A nanobody against the cell wall assembly regulator SMI1

A proline sits in a loop of SMI1, a cell wall assembly regulator from Sphingomonas, with two aspartates before it and an alanine and a glycine after. Around it lies the site our nanobody addresses. Every structure and binding effect here is computed, and nothing has been measured.

Here is the target: MDYRSRMMMANPPASEADIDALSAHVGAALPEDYKAFLRQASGGRVRDDKVSVPKSGDTVLNDLASATPGTEPNILEDYEMLRDMDRIPAASLPIGDDPAGNAFLLSLEPDSHGAIFFWDHEREAPDGGSRFADFSNVEKIAGSFSDFINALRA

And here is the starting nanobody: QVQLQESGGGLVQPGGSLRLSCAASGRILDTDLVSWFRQAPGKEREFVAVADWLLGKTFYADSVQGRFTVSRDDAKNTVYLQMNSLKPEDTAVYYCAIVNRRRTLIGDFYWGQGTQVTVSS

In silico complex, binder last:
Amino acid sequence: MDYRSRMMMANPPASEADIDALSAHVGAALPEDYKAFLRQASGGRVRDDKVSVPKSGDTVLNDLASATPGTEPNILEDYEMLRDMDRIPAASLPIGDDPAGNAFLLSLEPDSHGAIFFWDHEREAPDGGSRFADFSNVEKIAGSFSDFINALRA
Amino acid sequence: QVQLQESGGGLVQPGGSLRLSCAASGRILDTDLVSWFRQAPGKEREFVAVADWLLGKTFYADSVQGRFTVSRDDAKNTVYLQMNSLKPEDTAVYYCAIVNRRRTLIGDFYWGQGTQVTVSS
Repeated sequence: MDYRSRMMMANPPASEADIDALSAHVGAALPEDYKAFLRQASGGRVRDDKVSVPKSGDTVLNDLASATPGTEPNILEDYEMLRDMDRIPAASLPIGDDPAGNAFLLSLEPDSHGAIFFWDHEREAPDGGSRFADFSNVEKIAGSFSDFINALRA
Repeated sequence: QVQLQESGGGLVQPGGSLRLSCAASGRILDTDLVSWFRQAPGKEREFVAVADWLLGKTFYADSVQGRFTVSRDDAKNTVYLQMNSLKPEDTAVYYCAIVNRRRTLIGDFYWGQGTQVTVSS
């Protein structure tokens, strides 16, 4: 898929070392379509940014997060901060957010590998969790990263 | 650090209008997102509206689309929420929040204290 054609502003491609660092940090393989995206653009701003979230309410996508150290929003920086208090599943990557502080999480769990979940900050539980099934504030919104990008509307 | 103070809340009949103000103690940057949230008693805080002044875009929750409008007055360092065609379900405390667009995920929002809006006959 040509991801750059969907972008208003595309960051430079991620290096293979930066892509490998995501996988190593979380301890799970990345989906091939998401790696293809990072090889084309390490985050940036999409042209069509409206996101359908049937149960939680539609929203908009801010910048997609970068795998490149020192670039904000940054996947690993966000991951580390949110994992500190078990606020997101351990086998997930925060790949973007919305203006209300909600997140889009890429699942790296075997049963939902590559799926995109909406994570609702306003519905966080105090105890957090470690797997997607522990969280009541998540909603699956796409089966893959490429499906997520293709579903974005103007 | 920017400090925010909401005002303009009150009691209004269904179908009425109110304009909420969010006054900021510091300059609101074009790179900042200014959002409105509301929370009814016993409910979760919910998103209402956001303005992205850098991109010239606004986005509204489905429940308020077409009835609410966000605007800003740079001279007064103030953001407004114009609320028209108010309904009882709009009853809530309304908060404005500001965040740098590149740091929205991790909760570095700067919140106001809230202003009560009550819609009842």

Numbering runs sequentially along each chain, without an antibody scheme. Our proline is target P99, and binder L33, V50 and F109 start out against it. CDR2 reaches toward target R45 and D49, while CDR3 lies over target D78, M81 and D97. Each round mutates the incumbent, the best design so far, and is compared with it.

We begin with L55F/I106L, which ranks better and becomes the incumbent. In CDR2, the leucine touches only target R45, whereas the larger phenylalanine also reaches M8 and M9. In CDR3, position 106 keeps target M81 and gives up D78. An aromatic ring against methionines is a plausible gain, but the mutations arrive together, so neither can claim the credit.

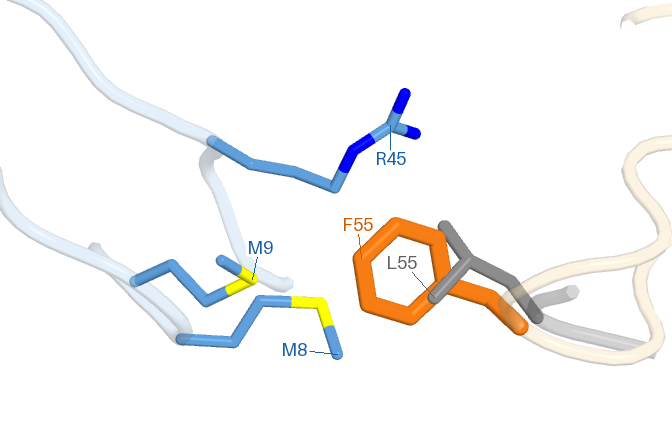
L55F beside target M8, M9 and R45, with the old side chain gray, the new one orange and target residues blue. Only one of the repeated predictions is pictured each time, with dashes for its possible hydrogen bonds; the text follows the consensus of the predictions, so the two can differ.

Round two, L33Y, ranks far worse. The CDR1 leucine rests on target P99, and with tyrosine the binder cannot be placed reliably. The space beside the proline may be too tight for a long ring.

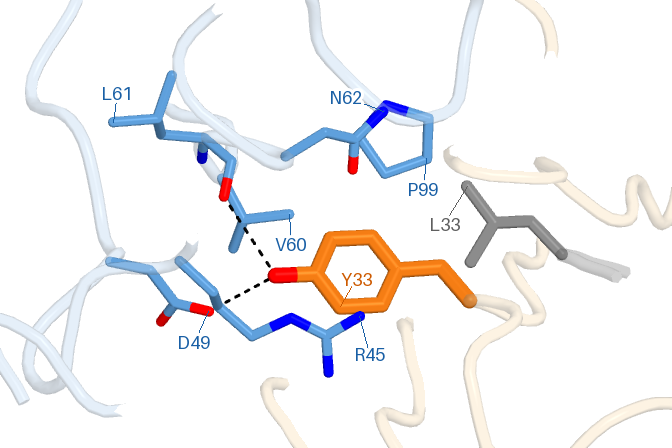
L33Y with target V60, N62 and P99.

Next comes S35F/L105H, and predicted binding is greatly reduced, with no dependable pose. In the incumbent, S35 in CDR1 just grazes target P99, while L105 in CDR3 nestles among target D78, D97, G101 and A103. Added bulk at one position or added polarity at the other could be responsible.

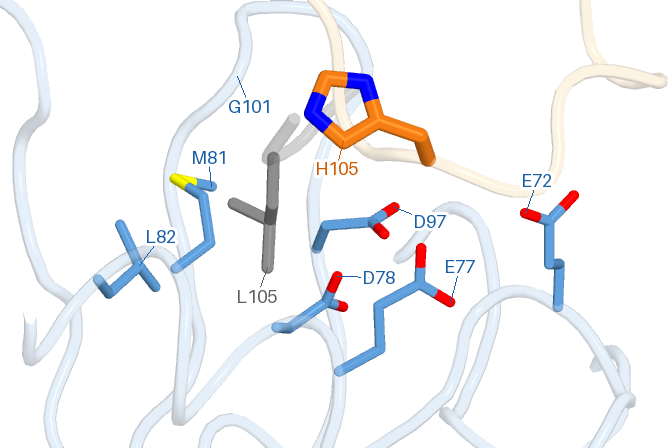
L105H, laid onto the earlier design's pose, with target D78, M81, D97 and G101.

R103K, in round four, ranks worse. Either side chain at this CDR3 position forms a salt bridge with target E72. Nearby, though, binder R101 loses its hydrogen bonding to target N62 and binder R102 leaves E72, while binder T104 and L105 gain contacts. The cost may lie in that rearrangement of the loop.

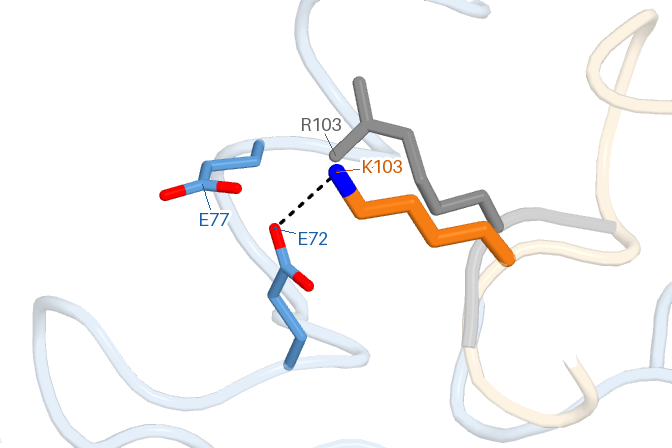
R103K with target E72 and E77.

Round five tries L33A, which is predicted to bind far worse. Alanine no longer reaches target P99, and the binder's framework R45 loses its packing against target E122. Together with the tyrosine result, this suggests a space that suits a medium-sized hydrophobic side chain.

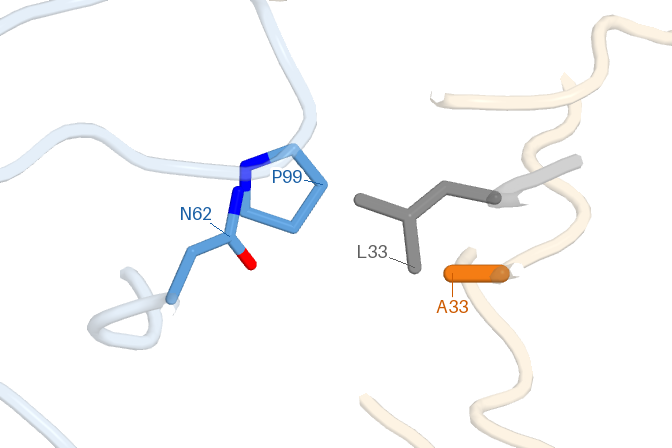
L33A with target N62 and P99.

With L105P, the design ranks far worse. The leucine's fit against target D97 and its neighbors gives way to an uncertain placement of the binder. Proline shortens the side chain, removes the backbone NH and restricts the loop, and any of these could matter.

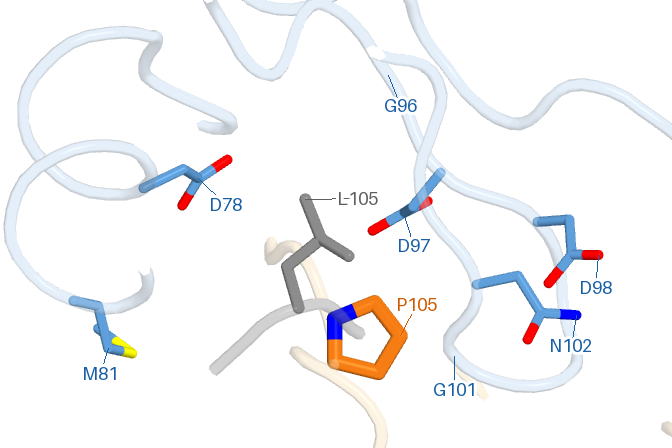
L105P with target D78, D97 and G101.

Round seven, S35Y/F109L, is predicted to weaken binding greatly, and no trustworthy complex emerges. Tyrosine may crowd target P99 where serine only brushes it, and leucine removes the CDR3 ring that covers target A100 and G101. We cannot separate the two effects.

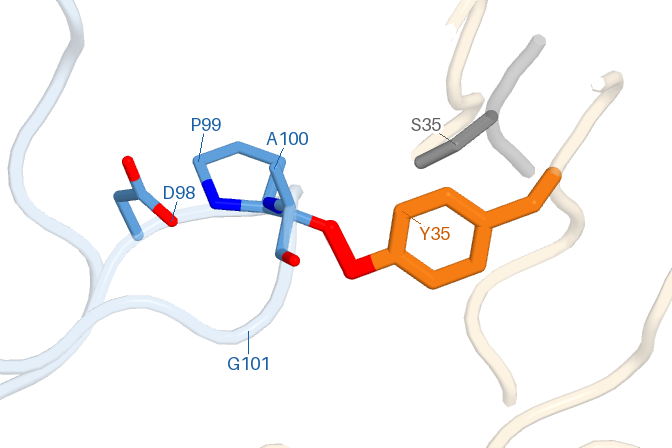
S35Y with target D98, P99, A100 and G101.

Then we have L105R, which ranks far worse and leaves the binding geometry unresolved. Arginine might seem a natural partner for target D78 and D97, but leucine packs against them, and against G101 and A103 too. I infer that compact, nonpolar shape counts for more here than opposite charge.

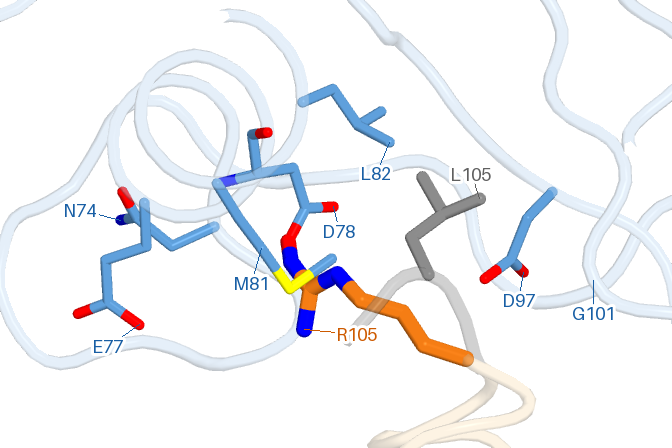
L105R with target D78, M81, D97 and G101.

In round nine, R101P sharply reduces predicted binding. Although close to the like charge of target R45, this CDR3 arginine forms a salt bridge with target D63 and hydrogen bonds to N62 through both side chain and backbone. The proline variant has no reliable pose, perhaps because proline cannot donate hydrogen bonds and constrains the backbone.

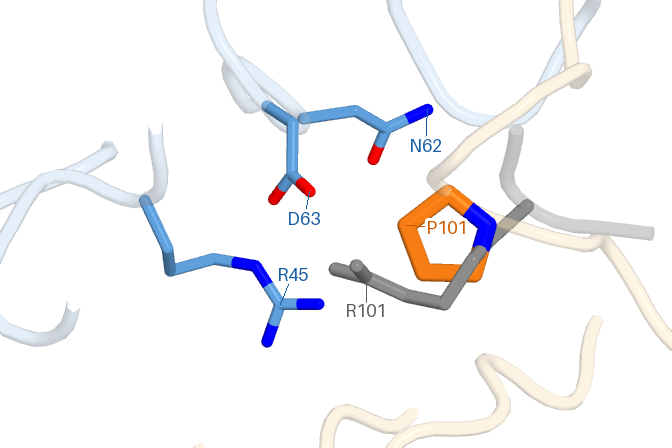
R101P with target R45, N62 and D63.

One residue along, R102H is predicted to strengthen binding, and it is carried forward. Histidine keeps the arginine's packing against target E72 and P73 and adds a hydrogen bond to D63, while binder R101 loses its salt bridge to that aspartate. The compact polar ring apparently makes the exchange worthwhile.

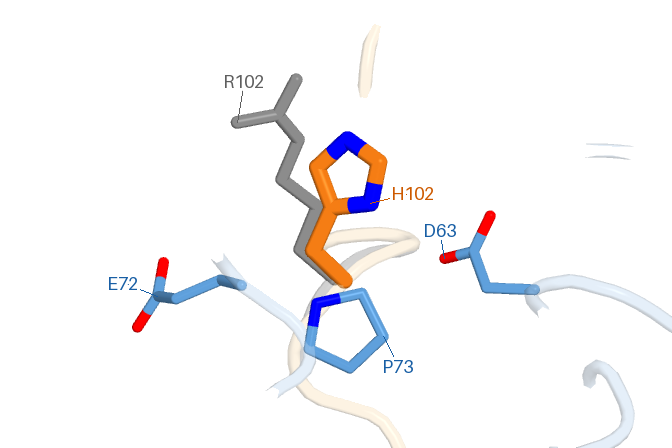
R102H with target D63, E72 and P73.

Round eleven brings F59K, which ranks far worse. The CDR2 phenylalanine lies across target D58, T59 and V60, whereas lysine turns to a salt bridge with target D49. The pose shifts, taking binder L33 off target P99 and binder F47 off target A100. Other contacts form, but they seem a poor replacement for the ring's broad footing.

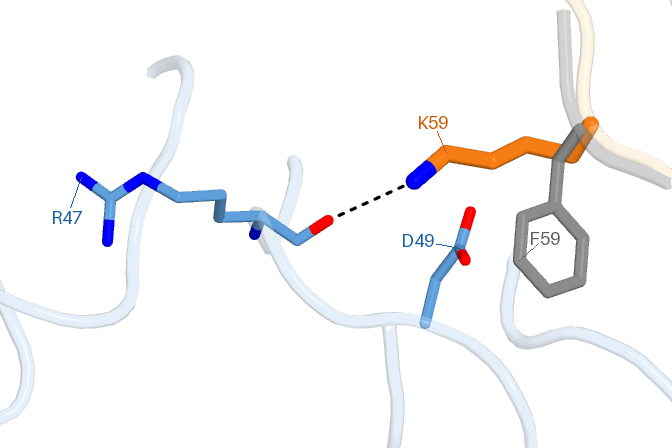
F59K, with the old binder laid onto the new pose, beside target R47 and D49.

For R101K, predicted binding is much reduced. Lysine remains near the positive charge of target R45, and the backbone hydrogen bond to target N62 disappears. Contacts elsewhere come and go, including the loss of binder L105's touch on target G101. Arginine may help seat CDR3, though the contacts do not fully explain so large a drop.

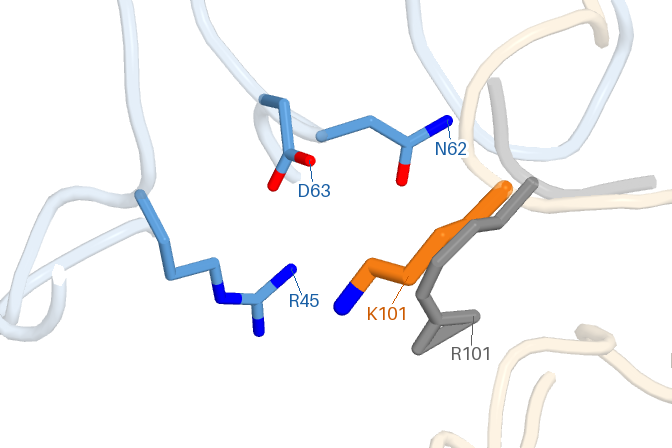
R101K with target R45, N62 and D63.

Round thirteen, F109R, ranks far worse, with no convincing placement of the binder. Phenylalanine covers target A100 and G101, small residues that let a flat ring approach closely. A flexible, charged side chain is probably a poor substitute.

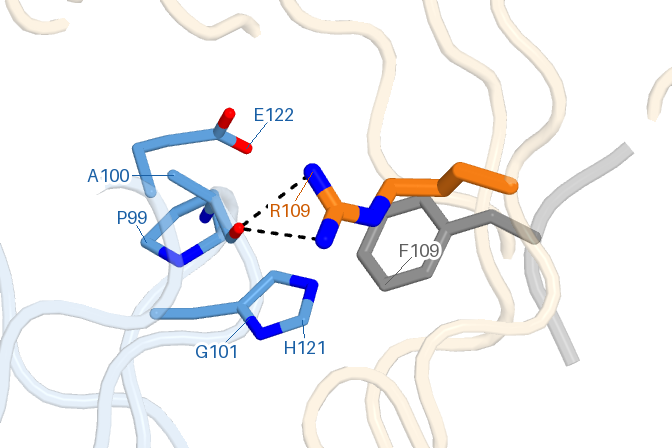
F109R with target P99, A100, G101 and E122.

S35R comes next and is predicted to bind far worse. Serine's glancing contact with target P99 is replaced by a complex too uncertain to interpret. This time position 35 changes alone, and the result fits both earlier paired mutations: there seems to be little room here.

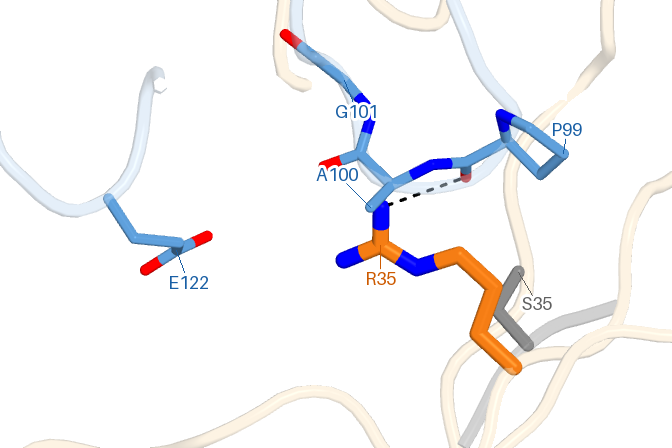
S35R with target P99, A100, G101 and E122.

In round fifteen, L106S improves predicted binding and joins the incumbent. Leucine touches target E77 and M81, while serine keeps only M81, and binder T104 regains a hydrogen bond to the backbone of target D98. A small polar residue may suit this acidic neighborhood and let CDR3 settle.

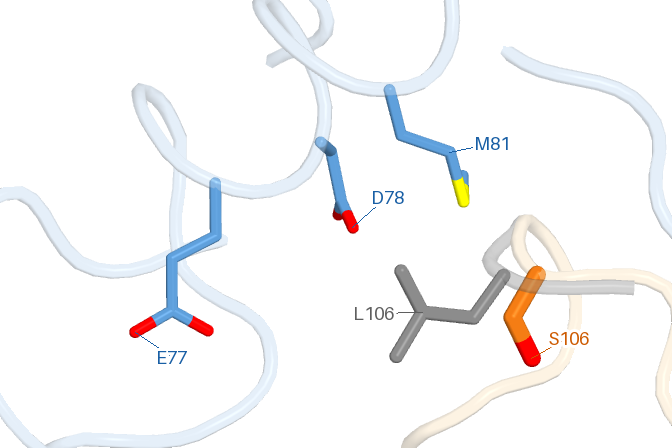
L106S with target E77, D78 and M81.

Round sixteen tests K57H, which ranks far worse. The CDR2 lysine forms a salt bridge with target D49 and a hydrogen bond to the backbone of R47. Histidine instead hydrogen bonds to target R45 and D49. Being shorter and mostly neutral, it likely lacks the reach and charge this spot favors.

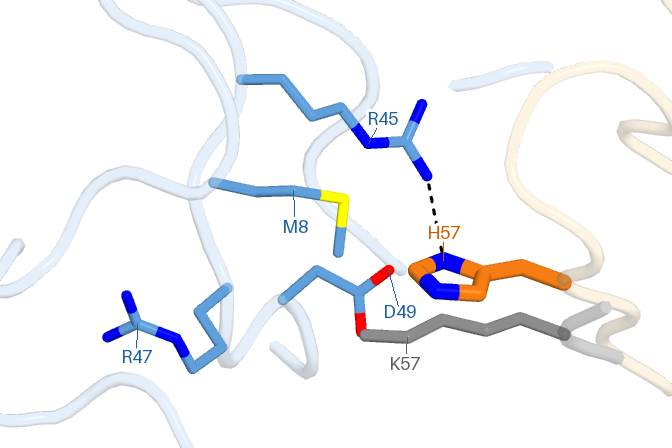
K57H with target M8, R45, R47 and D49.

The best design therefore carries L55F/R102H/I106S, with position 106 having passed through leucine. It ranks far better than the start, and its interface is predicted with confidence.

Here is its sequence: QVQLQESGGGLVQPGGSLRLSCAASGRILDTDLVSWFRQAPGKEREFVAVADWLFGKTFYADSVQGRFTVSRDDAKNTVYLQMNSLKPEDTAVYYCAIVNRHRTLSGDFYWGQGTQVTVSS

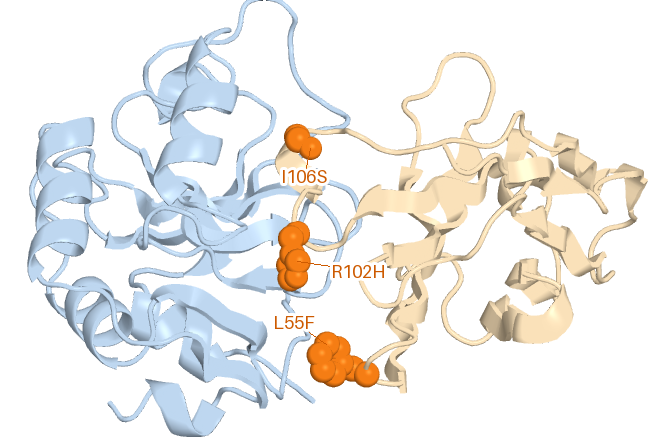
The final complex, with the target pale blue, the binder pale orange and side chains that differ from the start as orange spheres.

So what does this target want? The predictions favor a hydrophobic cover over its P99, A100 and G101, supplied by binder L33 and F109 along with the untested F37, F47 and V50. In CDR2, they favor an aromatic ring at 59 and lysine at 57 facing target D49. Phenylalanine at 55 fits beside the target methionines, although its benefit is never isolated. In CDR3, they favor arginine over lysine at 101 and 103, histidine at 102 toward target D63, leucine at 105 and a small serine at 106.

They argue against bulk at binder position 35, a much larger or smaller side chain at 33, and proline at 101 or 105. And acidic as this site is, they favor keeping the packing residues at binder positions 59, 105 and 109 over trading them for positive charge.